# Side-chain substitutions in a nanobody designed against a universal stress protein

Target, a universal stress protein: MYQRILVPVDDSETSHRALDEAIKFAQDQRAKVRLISVVDLAQFSWGGTEFLDTADLQASLRDAGRKTLQEAQARLKALAVEAETQLVETWGGRVANLIVQEAASWQADIIVMGTHGWSGLDHLILGSVAEGVVRISDVPILMIRSRR

Starting nanobody, numbered sequentially along its chain like the target: QVQLVESGGGVVQTGDSLMLSCTVSGHLSNGSILGWFRQTPRKQREFVAAIFWGGPRGIYGNSVKGRFTVSRDNAKNMVYLRMNSLKPEDTAVYFCAVRGFSLLGGFSEPDFSYWGQGTQVTVSS

Modelled complex:
Amino acid sequence: MYQRILVPVDDSETSHRALDEAIKFAQDQRAKVRLISVVDLAQFSWGGTEFLDTADLQASLRDAGRKTLQEAQARLKALAVEAETQLVETWGGRVANLIVQEAASWQADIIVMGTHGWSGLDHLILGSVAEGVVRISDVPILMIRSRR
Amino acid sequence: QVQLVESGGGVVQTGDSLMLSCTVSGHLSNGSILGWFRQTPRKQREFVAAIFWGGPRGIYGNSVKGRFTVSRDNAKNMVYLRMNSLKPEDTAVYFCAVRGFSLLGGFSEPDFSYWGQGTQVTVSS
């Protein structure tokens, strides 16, 4: 049924749980997995980091994104699931749009993701990224909540 | 939520080395930035060094580049500042601080929001 699974990841609890469900799907369907992490290189224009070299910040953010992908890929490999990785860079783009664009370009037939990112604010039903993906996705989405 | 405790400060001689430690309690993502800052009697807090929780690359202020090294040990929840070739101008209270961040863009703190109490470093001439 599902043969191409796109999994956006960070190192949040909900992302880890989403990855666990994607592993189950990949094992059951013998599906291919593509892991993505989105790094927004424009985020340092917000302040609080204006005293840091922009090039060093961008390189370091890419390093953090690569580590997140590497860790996720290692979890899949340990369970005999092969995965591609892609670091998606943007300059202020909407993360939800980038996820859906990656799903289309890679021909994903399902997106598996968490409902919230790192913060997991209890008063929100969905984080802004998850809510955006729901609004614009052309493929089915499996949403995974963190356990309380 | 995040608590930071610095240690390792003290009195040393010009040319000596010293290593500061920062113990982190609480949850940090790979996109979180751990920073070292220092405060002198001249009033303005100065950036010293920073490292992402998820990356190996240190970022340094110009006055310490080449002399100081920042590093981290995620398994021990520790961030370190190795200070070599110390000068009297390095005398200050050194603070560890964290700026939280999520790589999927769901959350980013606008500034360094969590600070330790500081540790004094005094470099005698």
């Amino acid at each position: 049924m599902y043969q191409r699974i796109l999994v956006p990841v960070d190192d949040s609890e909900t992302s880890h749980r989403a990855l666990d469900e994607a592993i189950k799907f990949a094992q059951d369907q013998r599906a291919k997995v593509r892991l993505i992490s989105v790094v927004d290189l424009a985020q340092f224009s917000w302040g609080g980091t204006e005293f840091l070299d922009t090039a060093d910040l961008q390189a370091s953010l890419r390093d953090a994104g690569r580590k997140t992908l590497q860790e996720a890929q290692a979890r899949l490999k340990a369970l005999a699931v092969e995965a591609e990785t892609q670091l998606v860079e943007t300059w202020g783009g909407r993360v939800a749009n980038l996820i859906v664009q990656e799903a289309a370009s890679w021909q994903a037939d399902i997106i598996v993701m968490g409902t919230h990112g790192w913060s997991g604010l209890d008063h929100l039903i969905l984080g802004s990224v998850a809510e955006g993906v729901v609004r614009i996705s052309d493929v089915p989405i499996l949403m995974i909540r963190s356990r309380r | 939520q995040v608590q930071l405790v610095e240690s390792g400060g003290g009195v040393v001689q010009t040319g000596d080395s010293l290593m500061l430690s920062c113990t982190v309690s609480g949850h940090l993502s790979n996109g979180s930035i751990l920073g070292w800052f220092r405060q002198t009697p001249r009033k303005q807090r100065e950036f010293v060094a920073a490292i992402f929780w998820g990356g190996p690359r240190g970022i340094y202020g110009n006055s310490v580049k080449g002399r100081f090294t920042v590093s981290r040990d995620n398994a021990k929840n520790m961030v370190y500042l190795r200070m070599n070739s110390l000068k009297p101008e390095d005398t200050a209270v050194y603070f560890c601080a964290v700026r939280g961040f999520s790589l999927l863009g769901g959350f980013s703190e606008p500034d360094f929001s969590y600070w330790g109490q500081g540790t004094q470093v005094t470099v005698s001439s």

Nothing here rests on binding measurements; every structure and every effect is a prediction.

## Step 1: S29->K and L104->F

In the starting binder, S29 of CDR1 rests against target W118, and L104 of CDR3 lies along target P8, V9 and D10. Replacing them with lysine and phenylalanine is predicted to be very harmful. The variant cannot be placed reliably on the target, so its contacts offer no explanation, and neither substitution can be singled out.

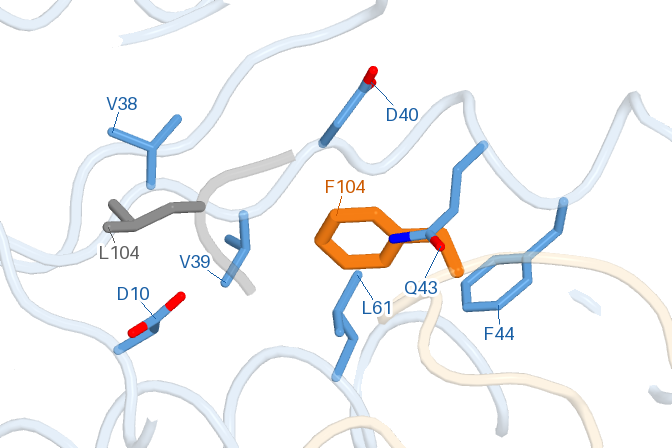
L104->F near target D10, V39 and F44, with the variant laid onto the earlier pose; old side chains are gray, new ones orange and target residues blue. Dashes in these pictures mark polar contacts in a single prediction; the text goes by what most predictions agree on, which may be fewer bonds.

## Step 2: S29->M and R99->L

Again from the starting design, binder S29, beside target W118, becomes methionine, while R99 of CDR3, touching target T49, becomes leucine. The predicted effect is negative. No dependable binding mode emerges, leaving it unclear whether either hydrophobic replacement would be tolerated alone.

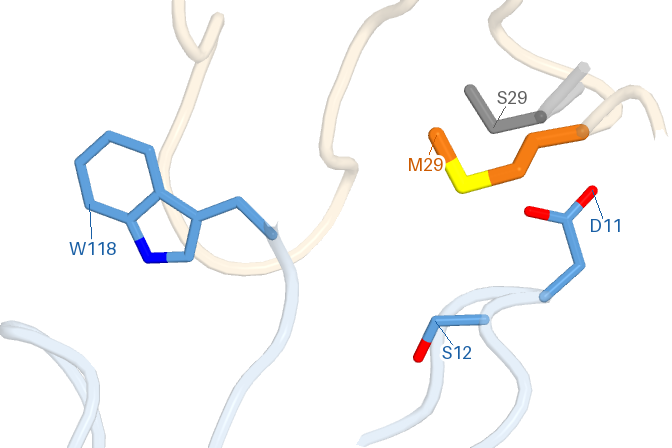
S29->M with target D11, S12 and W118.

## Step 3: G31->F, R57->T and L103->G

Binder G31 in CDR1 has no steady target contact. R57 in CDR2 touches target A59 and forms a salt bridge with D63, and L103 in CDR3 meets target A64 and T68. Changing them to phenylalanine, threonine and glycine is predicted to be helpful, and this becomes the best design so far.

The pose shifts. F31 settles among target D10, V39, L61, A64 and G65, T57 hydrogen-bonds to target S60 and D63, and G103 makes no steady contact. Binder I33 gains target F44, and framework K65 pairs with target D53. The ring may exploit hydrophobic surface near the space the leucine vacates, though the credit belongs to the three together.

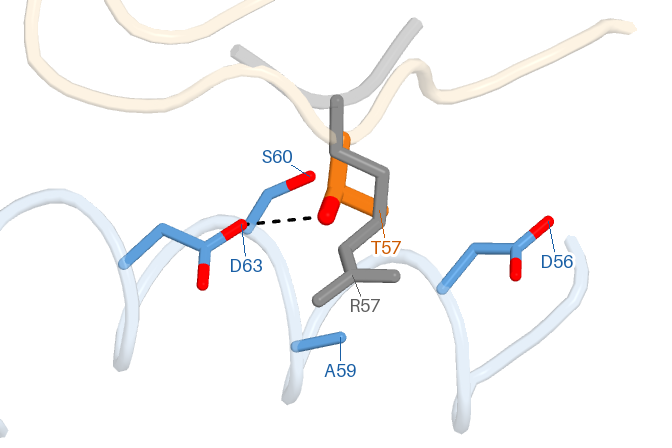
R57->T with target D56, A59, S60 and D63.

## Step 4: P56->A

P56 in the binder's CDR2 leans against target D63. Alanine here is predicted to be helpful and is carried forward. The backbone of A56 now hydrogen-bonds to D63, while binder F52 and T57 gain target L57 and D56, respectively. Proline lacks an amide hydrogen, so replacing it probably supplies a donor for the carboxylate.

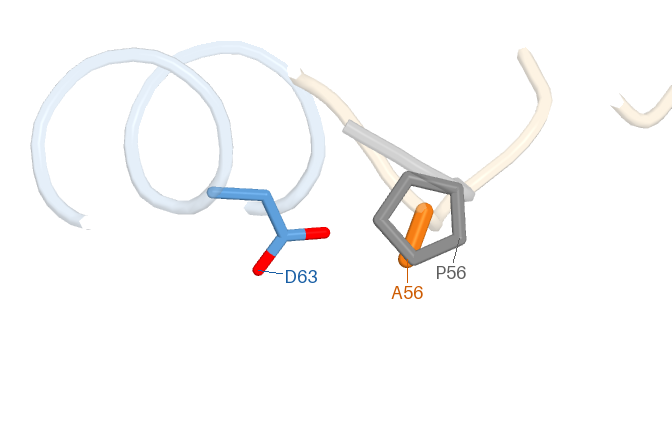
P56->A beside target D63.

## Step 5: S29->N

Binder S29, which in the shifted pose touches target D11, becomes asparagine. This substitution is predicted to be harmless but brings no clear gain, and it is not kept. N29 retains D11 and also reaches target W118, apparently too modest an addition to matter.

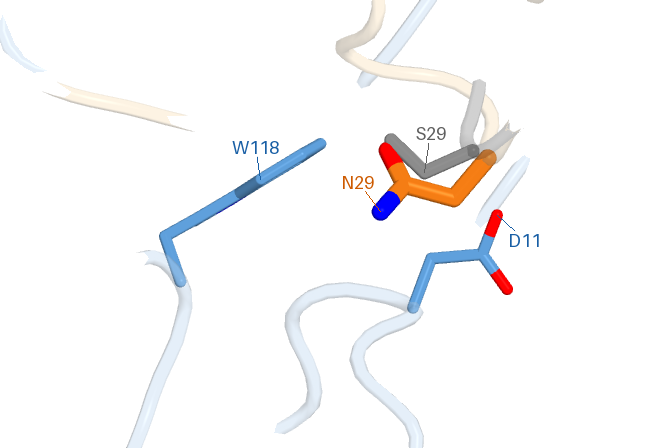
S29->N with target D11 and W118.

## Step 6: A56->P, G100->P and G103->L

Proline replaces both binder A56, whose backbone bonds to target D63, and G100, which has no steady contact. G103, grazing target Q43, returns to leucine. Against the best design so far, the predicted effect is strongly negative. P56 forfeits the hydrogen bond, while P100 and L103 only brush target W118 and Q43, respectively. Undoing step 4 probably explains part of the loss; restricting CDR3 by removing two glycines may add to it.

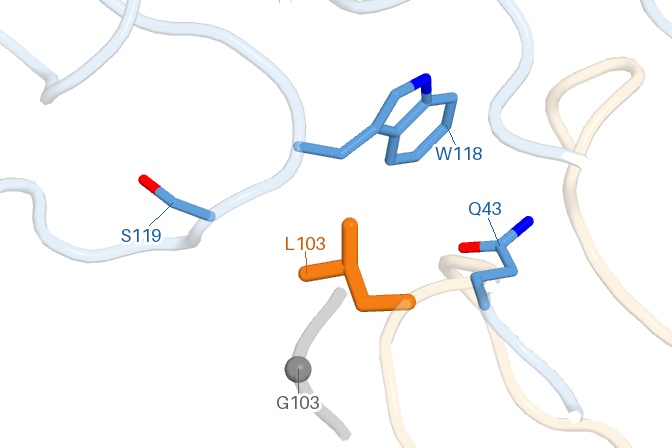
G103->L near target Q43, W118 and S119, with the old binder laid onto the new pose.

## Step 7: F101->G

The ring of F101 in the binder's CDR3 contacts target Q43, F44 and L61. Removing it is predicted to be harmless, and the best design so far stands. G101 merely skims target Q43, F44 and W118. Despite its contacts, the ring seems dispensable, perhaps because added backbone freedom offsets the lost packing.

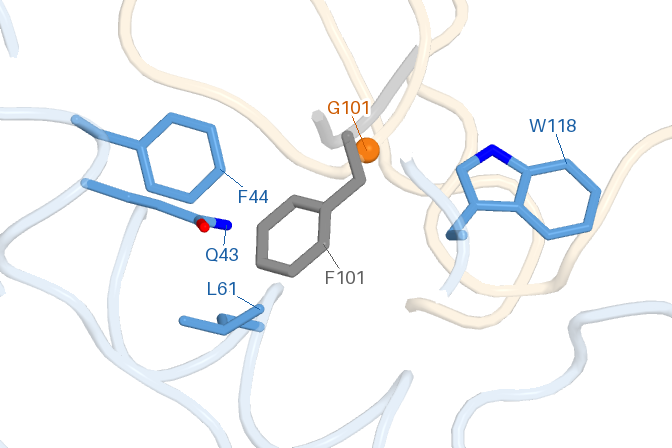
F101->G with target Q43, F44, L61 and W118.

## Step 8: S29->K, I33->V and A56->E

These substitutions alter binder S29, beside target D11; I33, against target F44; and A56, bonded to target D63. Their combined predicted effect is neutral, and none is retained. K29 adds a hydrogen bond to the D11 backbone, V33 still reaches F44, and E56 keeps the bond to D63. That bond comes from the main chain, which may explain why even an acidic residue is tolerated here.

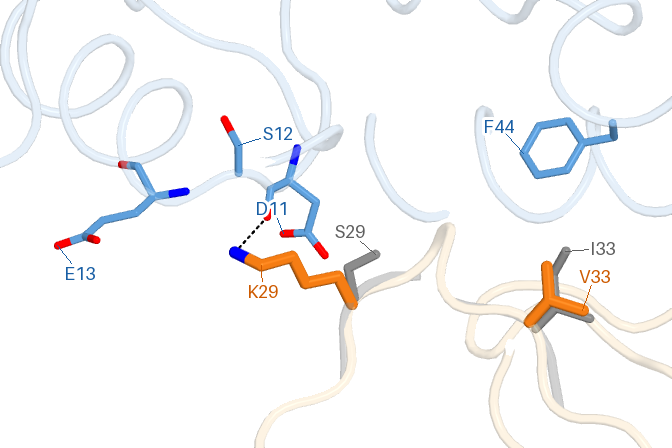
S29->K and I33->V with target D11, S12, E13 and F44.

## Step 9: S29->N and R99->N

Asparagine replaces binder S29, next to target D11, and R99, which now lies against target F44. The pair is predicted to be harmful. N29 stays with D11, but N99 has no steady contact, and binder I33 also loses F44. Since S29->N alone is neutral, the likelier cause is losing arginine's long side chain, which can lie along an aromatic ring.

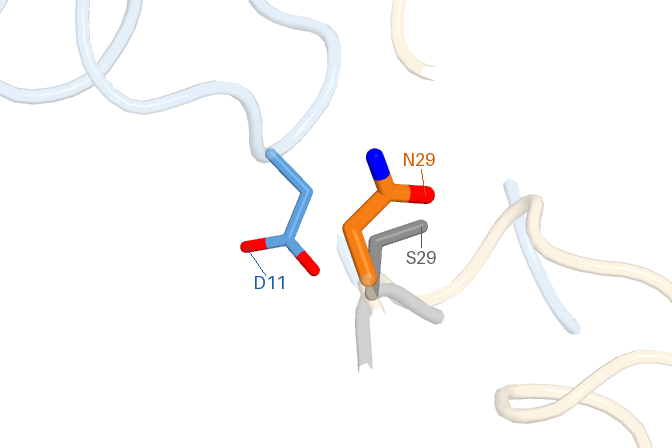
S29->N beside target D11.

## Step 10: F101->I, F107->L and D111->Y

Three binder CDR3 residues change: F101, touching target Q43, F44 and L61; F107, touching target F44, L52 and L57; and D111, without a steady partner. The predicted effect is negative. I101 makes no lasting contact, L107 holds only the two leucines, and Y111 reaches target G47. Binder positions 99, 101 and 107 all lose F44, a plausible cause that cannot be assigned to one substitution.

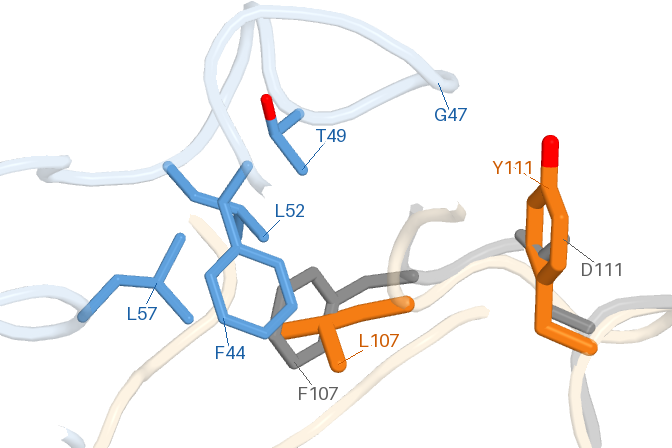
F107->L and D111->Y with target F44, G47, T49, L52 and L57.

## Step 11: F52->Y

F52 in the binder's CDR2 nestles among target F44, L57, S60, L61 and A64. Tyrosine adds only a hydroxyl group, and it is predicted to be very harmful. The model finds no trustworthy pose. A reasonable inference is that this largely nonpolar site lacks either room or a hydrogen-bond partner for the hydroxyl.

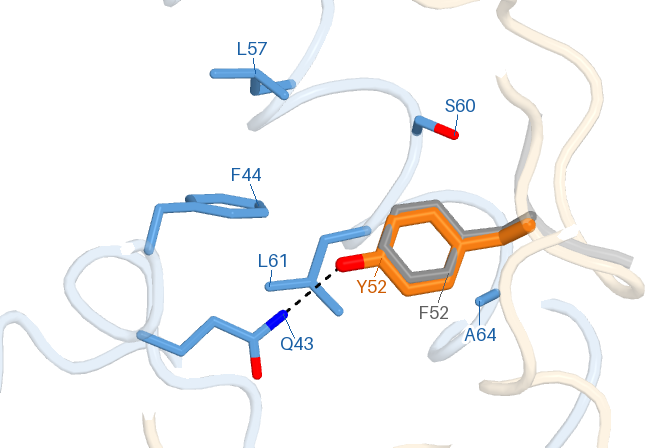
F52->Y with target Q43, F44, L57, S60, L61 and A64.

## Step 12: F31->R

Binder F31 contacts target D10, V39, L61, A64, G65 and T68. Arginine in its place is predicted to be harmful. R31 hydrogen-bonds to target S37 and the backbone of V38 but gives up the ring's packing. Those bonds probably cannot repay the cost of putting a charge in a mostly hydrophobic hollow.

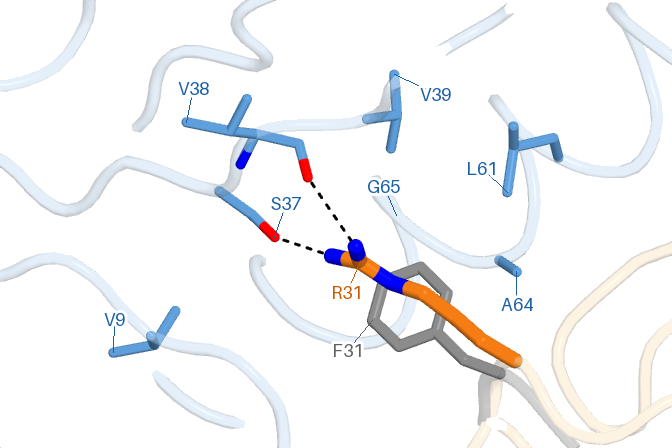
F31->R with target S37, V38, V39, L61, A64 and G65.

## Step 13: S29->V

Binder S29, adjoining target D11, becomes valine. For this substitution the predicted effect is negative. V29 still touches D11, but its neighbor N30 no longer rests against that residue. A branched, nonpolar side chain may suit this acidic spot less well than serine, asparagine or lysine.

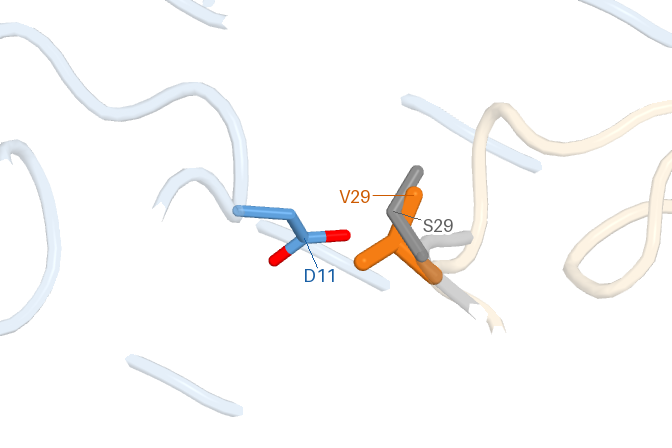
S29->V beside target D11.

## Step 14: S29->N and F101->G

Two substitutions already tried singly are combined, at binder S29, beside target D11, and F101, against target Q43, F44 and L61. Together they are predicted to be helpful, giving a new best design so far.

N29 keeps D11, G101 lightly brushes target F44 and W118, and binder G105 gains a main-chain hydrogen bond with target W46. A more flexible CDR3 may align better with that target loop, though the contacts do not explain why the gain requires both substitutions.

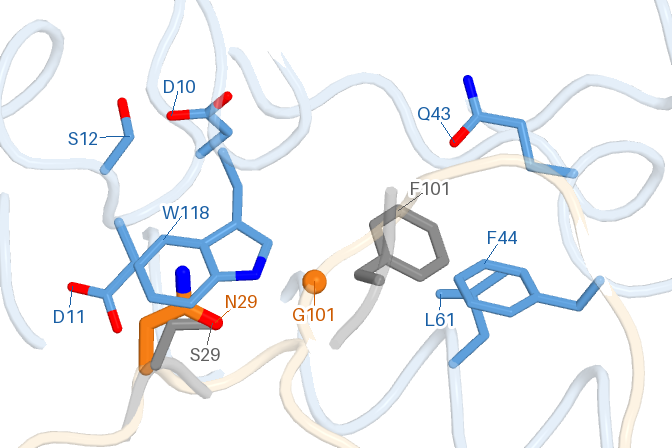
F101->G and S29->N with target D11, Q43, F44, L61 and W118.

## Step 15: I33->W, G106->A and F107->K

Binder I33 touches target F44. G106 and F107 form main-chain hydrogen bonds with target W46 and G47, respectively, and F107 also covers target L52 and L57. The predicted effect of changing them to tryptophan, alanine and lysine is strongly negative.

The pose moves: W33 meets target W46, A106 loses steady contact, and K107 scarcely reaches target D40. Binder F52 and R99 also leave F44. Losing backbone pairing and hydrophobic cover together probably accounts for the damage, although individual shares are unknown.

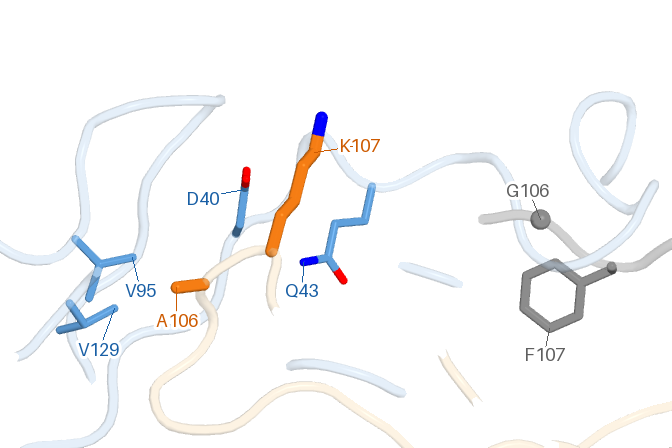
F107->K and G106->A near target D40, Q43, V95 and V129, with the old binder laid onto the new pose.

## Step 16: F52->Y

Tyrosine is tried again, now in the design from step 14, where binder F52 still contacts target F44, L57, S60, L61 and A64. It is predicted to be very harmful here too. Y52 retains S60, L61 and A64 but loses F44 and L57, and binder I33 and R99 also part from F44. The hydroxyl appears to unsettle the surrounding hydrophobic cluster.

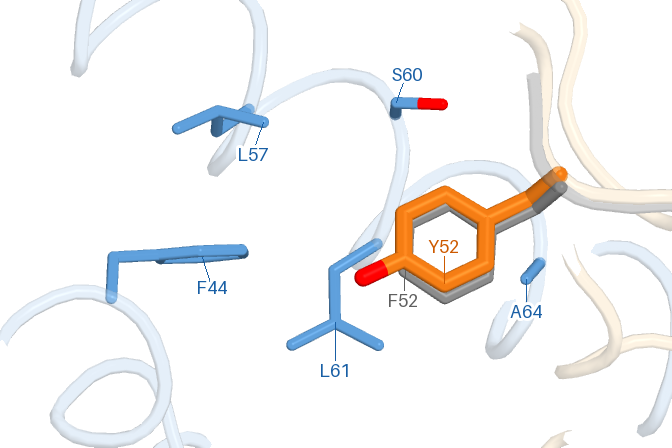
F52->Y with target F44, L57, S60, L61 and A64.

## Step 17: G54->A, G55->N and S102->V

In the binder's CDR2, G54 lightly touches target D63, A64 and K67, and G55 does likewise with S60, D63 and A64. S102 in CDR3 grazes target Q43, W118 and S119. Alanine, asparagine and valine at these positions are predicted to be very harmful.

A54 meets A64, N55 hydrogen-bonds to S60 and D63, and V102 just reaches Q43, but binder F31 loses target L61 and T68. Side chains in place of the glycines may prop the binder away from the helix, though no substitution is isolated.

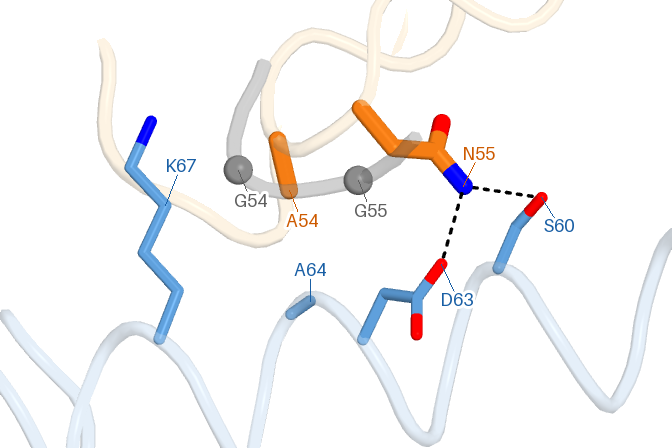
G55->N and G54->A with target S60, D63, A64 and K67.

## Step 18: I59->V and G100->V

Valine replaces binder I59 of CDR2, which contacts target L52, L57 and S60, and G100, which skims target W118. A large negative effect is predicted. V59 touches target D56 and L57 instead, V100 has no steady partner, and binder I33 and R99 lose target F44. Either shorter reach at 59 or a stiffer backbone at 100 could be responsible.

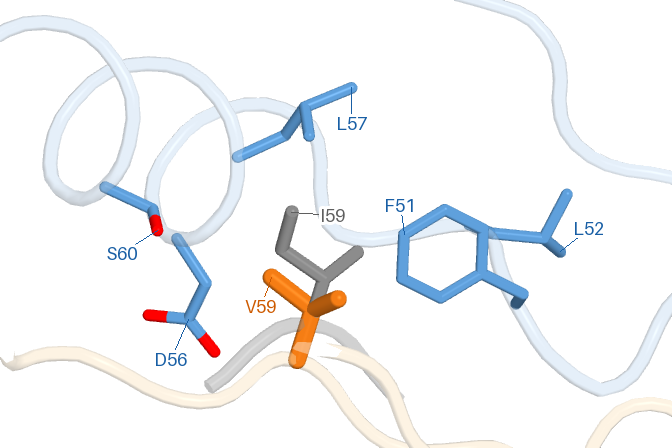
I59->V with target F51, L52, D56, L57 and S60.

## The resulting design and what the target favors

The best design overall comes from step 14 and carries S29->N, G31->F, P56->A, R57->T, F101->G and L103->G. It is predicted to be a large improvement on the start, with a confidently modelled interface.

Its sequence: QVQLVESGGGVVQTGDSLMLSCTVSGHLNNFSILGWFRQTPRKQREFVAAIFWGGATGIYGNSVKGRFTVSRDNAKNMVYLRMNSLKPEDTAVYFCAVRGGSGLGGFSEPDFSYWGQGTQVTVSS

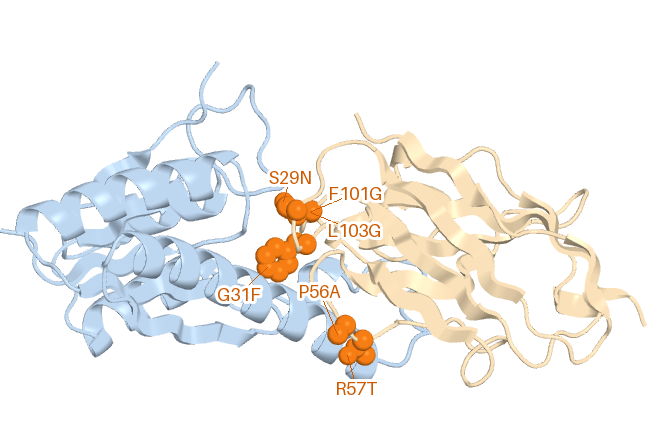
The whole final complex, target pale blue and binder pale orange, with side chains that differ from the start as orange spheres.

The predictions favor a hydrophobic center. Binder F52 sits among target F44, L57 and L61, and binder F31 lies by target V39, L61 and A64; phenylalanine is preferred over tyrosine at 52 and over arginine at 31. Binder I33 and the long side chain of R99 flank target F44, while binder I59 and F107 cover target L52 and L57, although these four are only varied alongside other substitutions.

Around this center, the predictions favor polar and backbone contacts. Target D63 is best served by a free amide at binder position 56, with T57 bonding alongside. Near target D11, binder position 29 accepts polar residues, and binder N30 bonds to D11, T68 and E71. The CDR3 backbone from 105 to 107 pairs with target Q43, W46 and G47, in a design with glycine at 101 and 103.

The features to avoid, on these predictions, are a hydroxyl or charge at the two central rings, proline at 56, valine at 29, and changes that uncover target F44. Binder glycines 54, 55, 100 and 106 also merit caution, since every combination replacing one of them is predicted to be very harmful.